# Fitting a helical minibinder to a gamma carbonic anhydrase family protein

This site asks a binder to cover two kinds of surface at once. The target, a gamma carbonic anhydrase family protein from unclassified Elusimicrobiota, presents largely nonpolar strands and loops beside a helix that mixes aromatic rings with charged side chains.

Target sequence: MIREFGGHKPTIHPSAFVHETAEIIGKVTLEKNASVWPYCVLRGDIAEILIGEGTNIQDNTVIHTNEGKPSILGKGISVGHSVVLHGCTVKDHCIIGMGAILLDGTVVEEECIIGAGAVLSPNTKVAKGSMALGVPARVVRPLRLDEIEHILWNAQEYLRLSDAHRKTSRKIF

Starting binder: MSARERRHAKARRFFELYAAYAREQLEEMRRKARRGSRVSSADVGYLIFLLDEASFSYSQMNAP

This is the structural model for those sequences.
Amino acid sequence: MIREFGGHKPTIHPSAFVHETAEIIGKVTLEKNASVWPYCVLRGDIAEILIGEGTNIQDNTVIHTNEGKPSILGKGISVGHSVVLHGCTVKDHCIIGMGAILLDGTVVEEECIIGAGAVLSPNTKVAKGSMALGVPARVVRPLRLDEIEHILWNAQEYLRLSDAHRKTSRKIF
Amino acid sequence: MSARERRHAKARRFFELYAAYAREQLEEMRRKARRGSRVSSADVGYLIFLLDEASFSYSQMNAP
Repeated sequence: MIREFGGHKPTIHPSAFVHETAEIIGKVTLEKNASVWPYCVLRGDIAEILIGEGTNIQDNTVIHTNEGKPSILGKGISVGHSVVLHGCTVKDHCIIGMGAILLDGTVVEEECIIGAGAVLSPNTKVAKGSMALGVPARVVRPLRLDEIEHILWNAQEYLRLSDAHRKTSRKIF
Repeated sequence: MSARERRHAKARRFFELYAAYAREQLEEMRRKARRGSRVSSADVGYLIFLLDEASFSYSQMNAP
């Protein structure tokens, strides 16, 4: 459900895919070819939320913010199932593993992979091209070339899959 | 080769890559356990990530 709050309406590009069970509230911008999957909650009732071109937000992911701490995602990002993004910045071409938690003021630079279940403590910075894992998350190595290619491929496949859902998925009851 | 066949081939390549990474990671975790060394949250998170990516890639090998 797409809702206004406090006089602010979400801005959703016509090409974006938003599943009917997702909740999108207030100061939320979805750019071209972005996708928001079942049971996601994007609540832009404090600072804004921006989802860049071709970024996918997978099932049960929650995005929120704090005063002066918007959640800003660049392009071509895959955000895995049940992720919590809370007042953080993720730059272009990253994968955020399922179940990860990114807390206020964290910055993930371009071409990074955040491992499943990783917890980025407030204000953590992950340098471009890094693999970060664990609780608390730490950079463990640079990405390999094939991992960078995989990030790009993964986002493209989710774009294709979102188009398939738009075309062939129907409510039965 | 058609566009669909090229997509399926790429999905197969990533499946094989991430399946191999997952096997390698699991073997390292098994070696740690046999030595009495601690398997960390980073070890488990990496394995889960590898298995998830392999599973997704596998699902795309024959997708329409």

The binder has 64 residues and meets the site with two helices; every residue numbered above 64 belongs to the target. All structures and outcomes here are computed predictions, untested by experiment.

## Trial 1: L17I, E53Q

Relative to the starting design, L17I with E53Q is predicted to favor complex formation. Q53, on the second helix, keeps the glutamate's hydrogen bond and packing with target H150, while I17, on the first, only grazes D146, where leucine rested. Shedding a negative charge near an acidic target helix may help, though neither mutation is tested alone. Both carry forward into the running best.

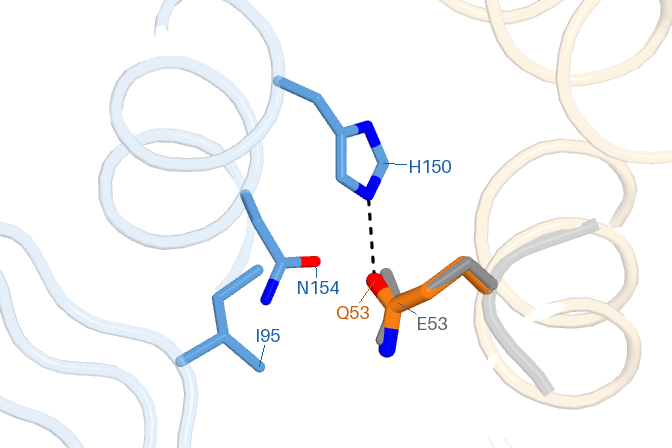
E53Q beside target I95, H150 and N154, with the old side chain gray, the new one orange and target residues blue. Throughout, dashed lines are the polar contacts of just the one model drawn; the discussion ignores those that don't recur across predictions.

## Trial 2: Y18F, F56Y

Due to Y18F and F56Y, the predicted interaction is severely undermined. F18 stays against target H150 and adds E147. Y56 retains W153, E157 and Y158 but loses N154. The added hydroxyl may fit poorly there, or the one removed from position 18 may matter. Neither mutation is kept.

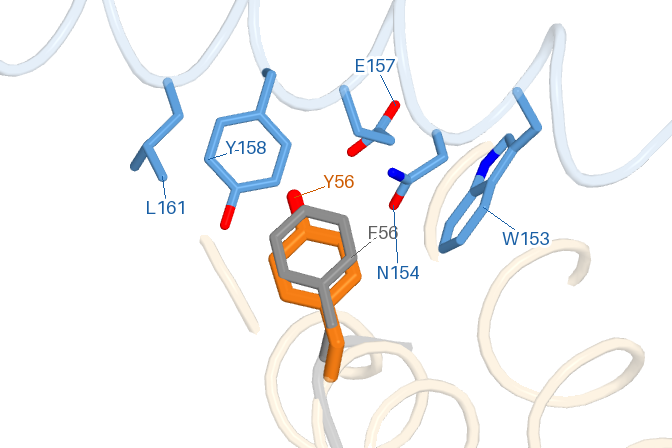
F56Y among target W153, N154, E157, Y158 and L161.

## Trial 3: F14I, F49L

Once F14I and F49L are introduced, the modelled interaction weakens. F14 spans target E149, H150 and W153, whereas I14 reaches only W153. On the strands, L49 holds I113 but gives up I95. The smaller side chains apparently cover less surface than the rings, and both phenylalanines stay.

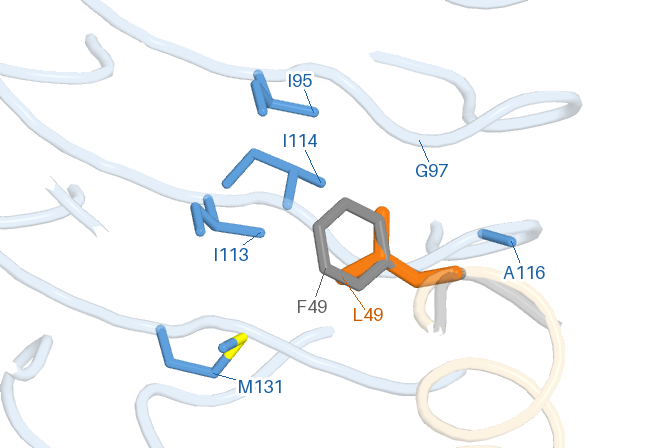
F49L near target I95, I113 and M131.

## Trial 4: A11V, F49L

The predicted outcome of A11V and F49L for target engagement is a loss. V11 rests on target W153 as alanine does, but L49 again lacks I95, and binder Y46 leaves M131. A new salt bridge from binder R7 to E157 seems not to offset the thinner strand packing. The pair is dropped.

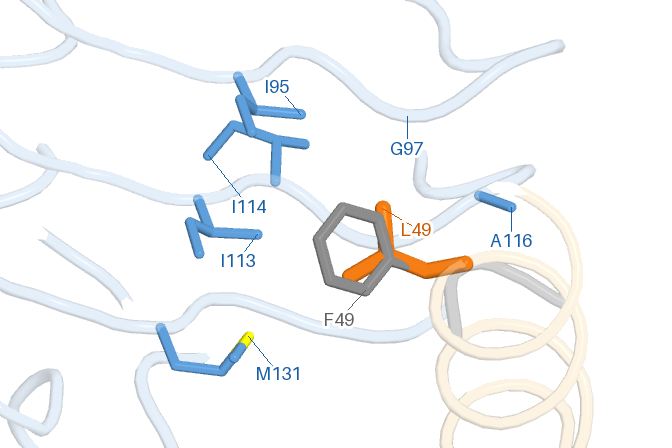
F49L with target I95, I113, A116 and M131.

## Trial 5: G45Y, F49T

In the G45Y, F49T variant, predicted recognition of the target is far poorer than in the running best. G45 makes a backbone-to-backbone hydrogen bond with target A116; tyrosine instead lies against G117, G134 and V135. T49 trades I95 and I113 for G115 and a bond to the A116 backbone. Binder S41, A42 and I48 also lose contacts, suggesting that bulk at 45 displaces the helix. Neither mutation is retained.

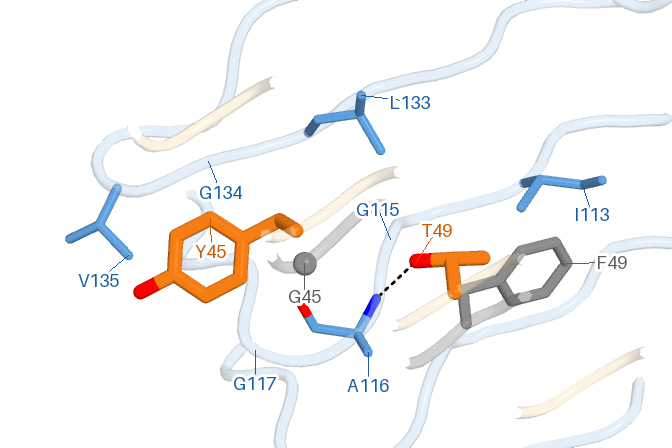
G45Y and F49T near target I113, G115, A116, G117 and V135.

## Trial 6: R7Q, A11V, Y46E

Relative to the running best, R7Q, A11V and Y46E are predicted to strongly disfavor complex formation. The variant cannot be placed reliably, so its contacts are unknown. Y46 ordinarily covers target M131 and L133 and hydrogen-bonds to R141, and glutamate plausibly suits that nonpolar patch badly. All three are discarded.

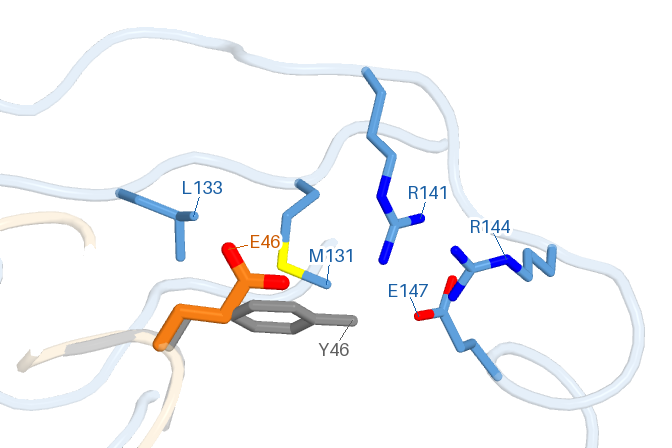
Y46E, laid onto the earlier design's pose, near target M131, L133 and R141.

## Trial 7: R13E, I48K, F56L

Due to R13E, I48K and F56L, the computed interaction is undermined. Reversing the charge at 13 removes a salt bridge to target E149, K48 loses M98, and L56 loses N154 and E157. Binder Q53 gains a hydrogen bond to N154, but any of those losses could outweigh it. The running best stands.

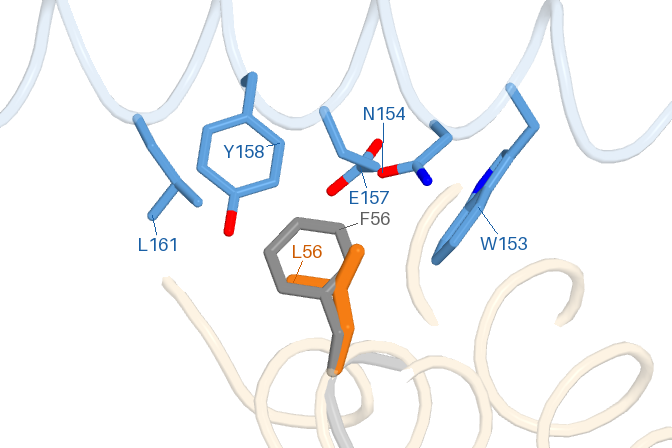
F56L beside target W153, N154, E157 and Y158.

## Trial 8: A42L, G45W

Once A42L and G45W are introduced, the predicted interaction weakens sharply. L42 still meets target L133. W45 presses on A116 and G117 without glycine's backbone bond, while binder S41 loses its bond to V135 and I48 leaves M98 and A116. Again, a side chain at 45 appears to obstruct close approach. Both are dropped.

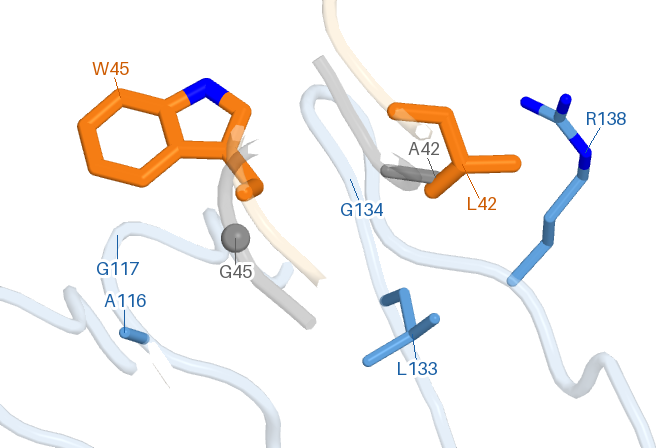
A42L and G45W near target A116, G117, L133 and G134.

## Trial 9: K10R, G45A

The computed outcome of K10R and G45A is a large loss of engagement, with no dependable bound arrangement. Arginine preserves the charge of K10, which lies on target W153. Given the other replacements of G45, the likelier explanation is that even a methyl group crowds A116, although K10R may contribute. Neither is kept.

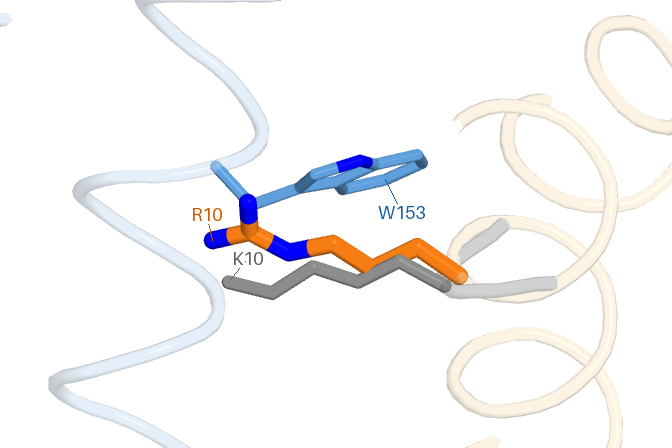
K10R beside target W153.

## Trial 10: S41L, A42S, S57Y

In the S41L, A42S, S57Y variant, predicted recognition is far poorer, and the binder's placement is too uncertain to read contacts. Leucine lacks the hydroxyl with which S41 can bond to the target V135 backbone, and tyrosine may be too large where S57 meets W153. These remain guesses, and the variant is set aside.

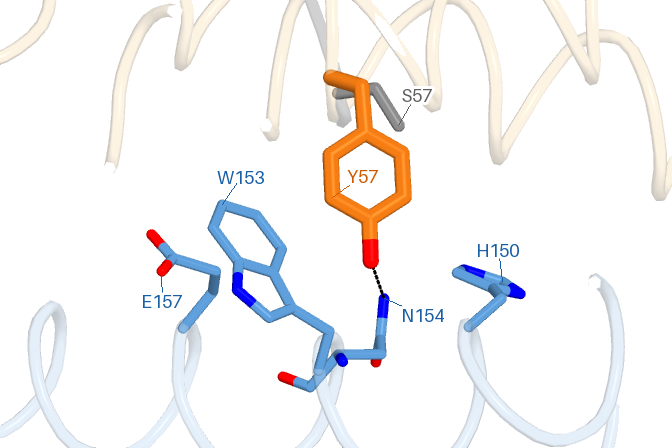
S57Y with target H150, W153, N154 and E157.

## Trial 11: Y18R, Q60M

Relative to the running best, Y18R with Q60M is expected to favor complex formation. R18 keeps packing against target H150, adds a hydrogen bond to it and forms a salt bridge with D146. M60 extends glutamine's W153 contact to E157. Charge pairing and broader packing could both contribute, and both mutations carry forward.

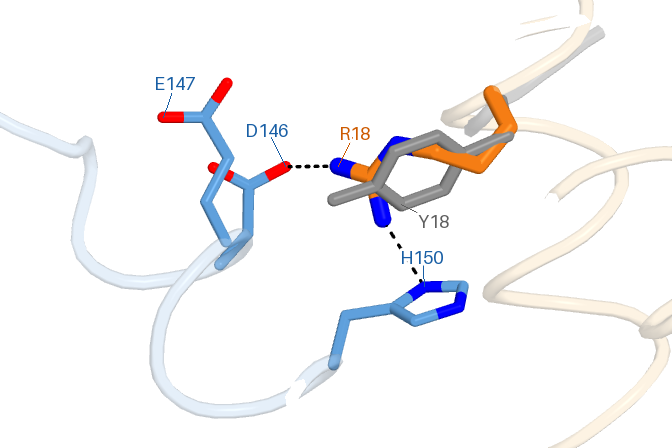
Y18R beside target D146, E147 and H150.

## Trial 12: F14Y, F56L

Due to F14Y and F56L, the modelled interaction is undermined. Y14 loses target E149, as does the neighboring binder R13, and L56 again misses N154 and E157. The extra hydroxyl may shift the first helix, since A11 and Y21 also shed contacts. The running best is unchanged.

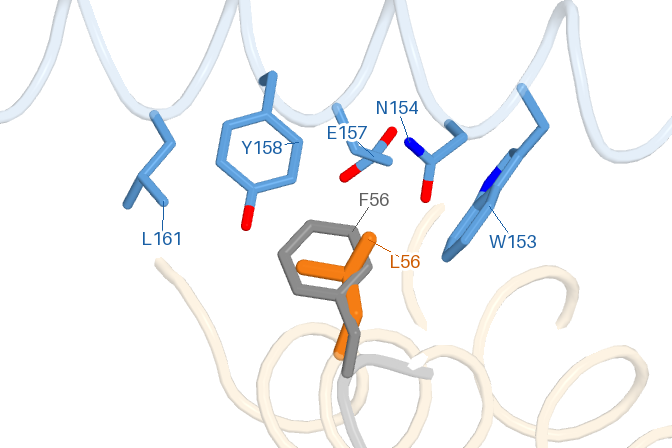
F56L among target W153, N154, E157 and Y158.

## Trial 13: A11D, F14Y

Once A11D and F14Y are introduced, the predicted interaction weakens. D11 adds a hydrogen bond to target W153 but brings its negative charge close to E157, which is probably unfavorable. Binder F56 and S57 lose W153, and Y14 and R13 again lose E149. Neither mutation stays.

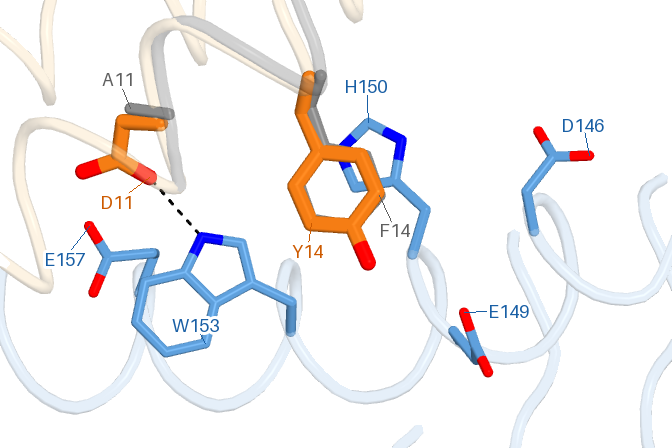
A11D and F14Y near target E149, H150, W153 and E157.

## Trial 14: F14L, S41V

For F14L and S41V, the predicted outcome is a large loss of engagement. L14 keeps only target W153, abandoning E149 and H150. V41 touches V135 but lacks serine's hydrogen bond to its backbone. Loosening the grip on helix and loop together may explain the size of the drop. Both are discarded.

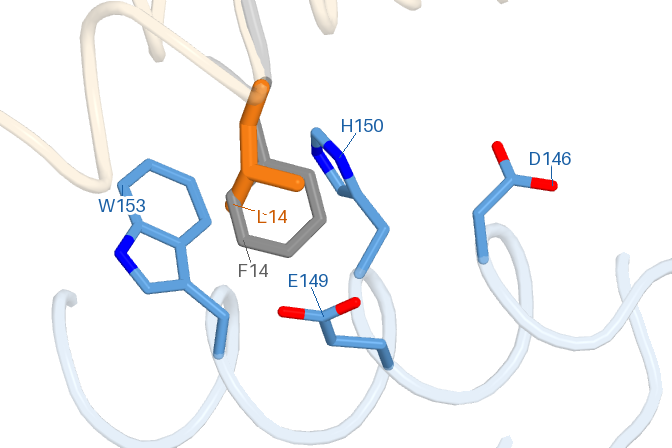
F14L beside target E149, H150 and W153.

## Trial 15: A42S, F49V

In the A42S, F49V variant, computed recognition is poorer than in the running best. S42 preserves alanine's contact with target L133, while V49 sits on G115 and A116 instead of I95 and I113. Valine is nonpolar but seemingly too short for the isoleucines. The pair is not kept.

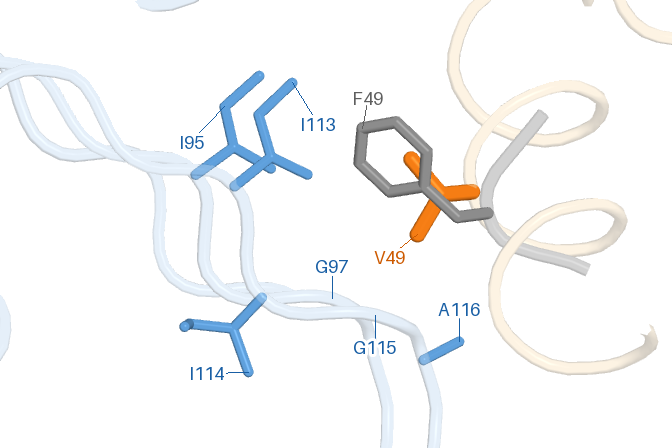
F49V near target I95, I113, G115 and A116.

## Trial 16: R7W, F56L

Relative to the running best, R7W and F56L are predicted to strongly disfavor complex formation. W7 removes a like-charge pairing with target R160, adds packing on W153 and E157, and hydrogen-bonds to E157. Yet L56 retains only W153, and binder P64 loses its backbone bond to R160. The gains apparently cannot repay these losses, and both mutations are dropped.

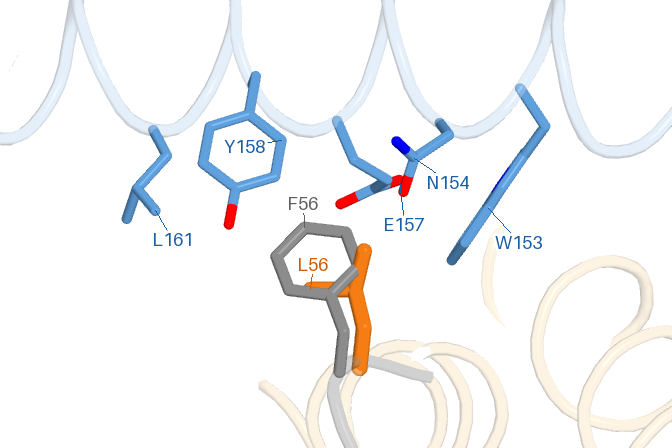
F56L with target W153, N154, E157, Y158 and L161.

## Trial 17: R18L, Y21R, M29I

Due to R18L, Y21R and M29I, the predicted interaction is reinforced. L18 surrenders arginine's polar bonds but still rests on target H150. R21 replaces tyrosine's hydrogen bond to D146 with salt bridges to D146 and E147, despite lying near the positive R144. Position 29 makes no lasting target contact before or after. The positive charge may be better placed at 21 than at 18. All three carry forward.

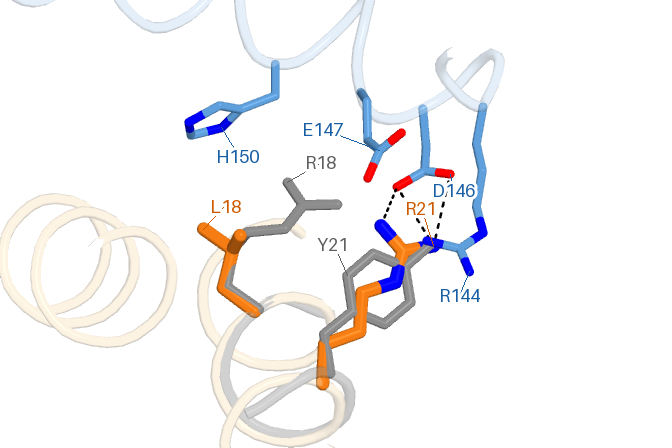
R18L and Y21R beside target R144, D146, E147 and H150.

## Trial 18: F14H, F49Q

Once F14H and F49Q are introduced, the modelled interaction weakens. H14 hydrogen-bonds to target H150 but loses E149. Q49 leaves I95 and I113 and bonds to the A116 backbone, while binder G45 loses its own bond there. New polar contacts seem a poor exchange for phenylalanine packing, and neither mutation is kept.

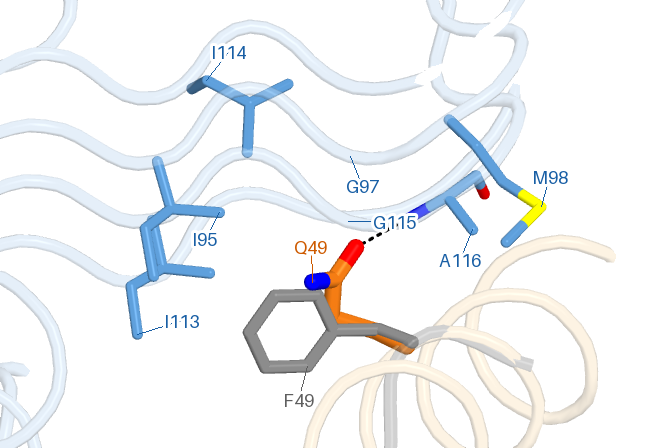
F49Q near target I95, I113, G115 and A116.

## The final design and what the target wants

The overall best comes from trial 17 and differs from the start by L17I, Y18L, Y21R, M29I, E53Q and Q60M. It is predicted to engage the target far better, through a confidently modelled interface.

Final binder: MSARERRHAKARRFFEILAARAREQLEEIRRKARRGSRVSSADVGYLIFLLDQASFSYSMMNAP

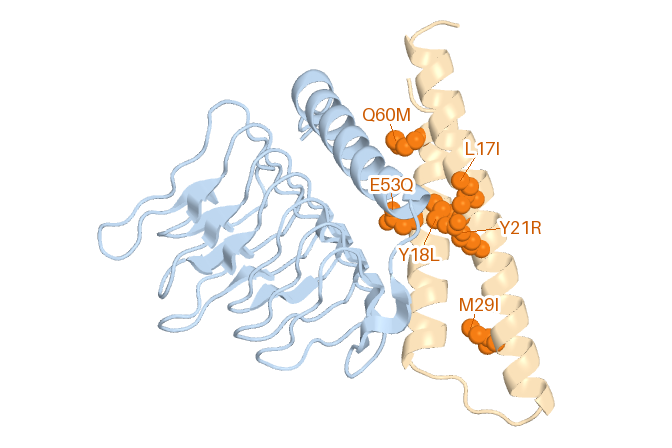
The final complex, with the target pale blue, the binder pale orange and side chains that differ from the start as orange spheres.

Because mutations always come in groups, preferences at single positions are inferences. Against the target's strands and loops, the predictions favor glycine at binder position 45 for backbone contact with A116, serine at 41 to bond with V135, phenylalanine at 49 to reach I95 and I113, and, more tentatively, tyrosine at 46 over M131 and L133.

Along the target helix, they favor phenylalanines at 14 and 56 around W153, with methionine at 60 alongside, neutral glutamine at 53 against H150, and arginines at 13 and 21 facing E149, D146 and E147. They disfavor variants that add any side chain at 45, place an acid at 11, 13 or 46, or make the interface phenylalanines smaller or more polar, even when a new hydrogen bond forms.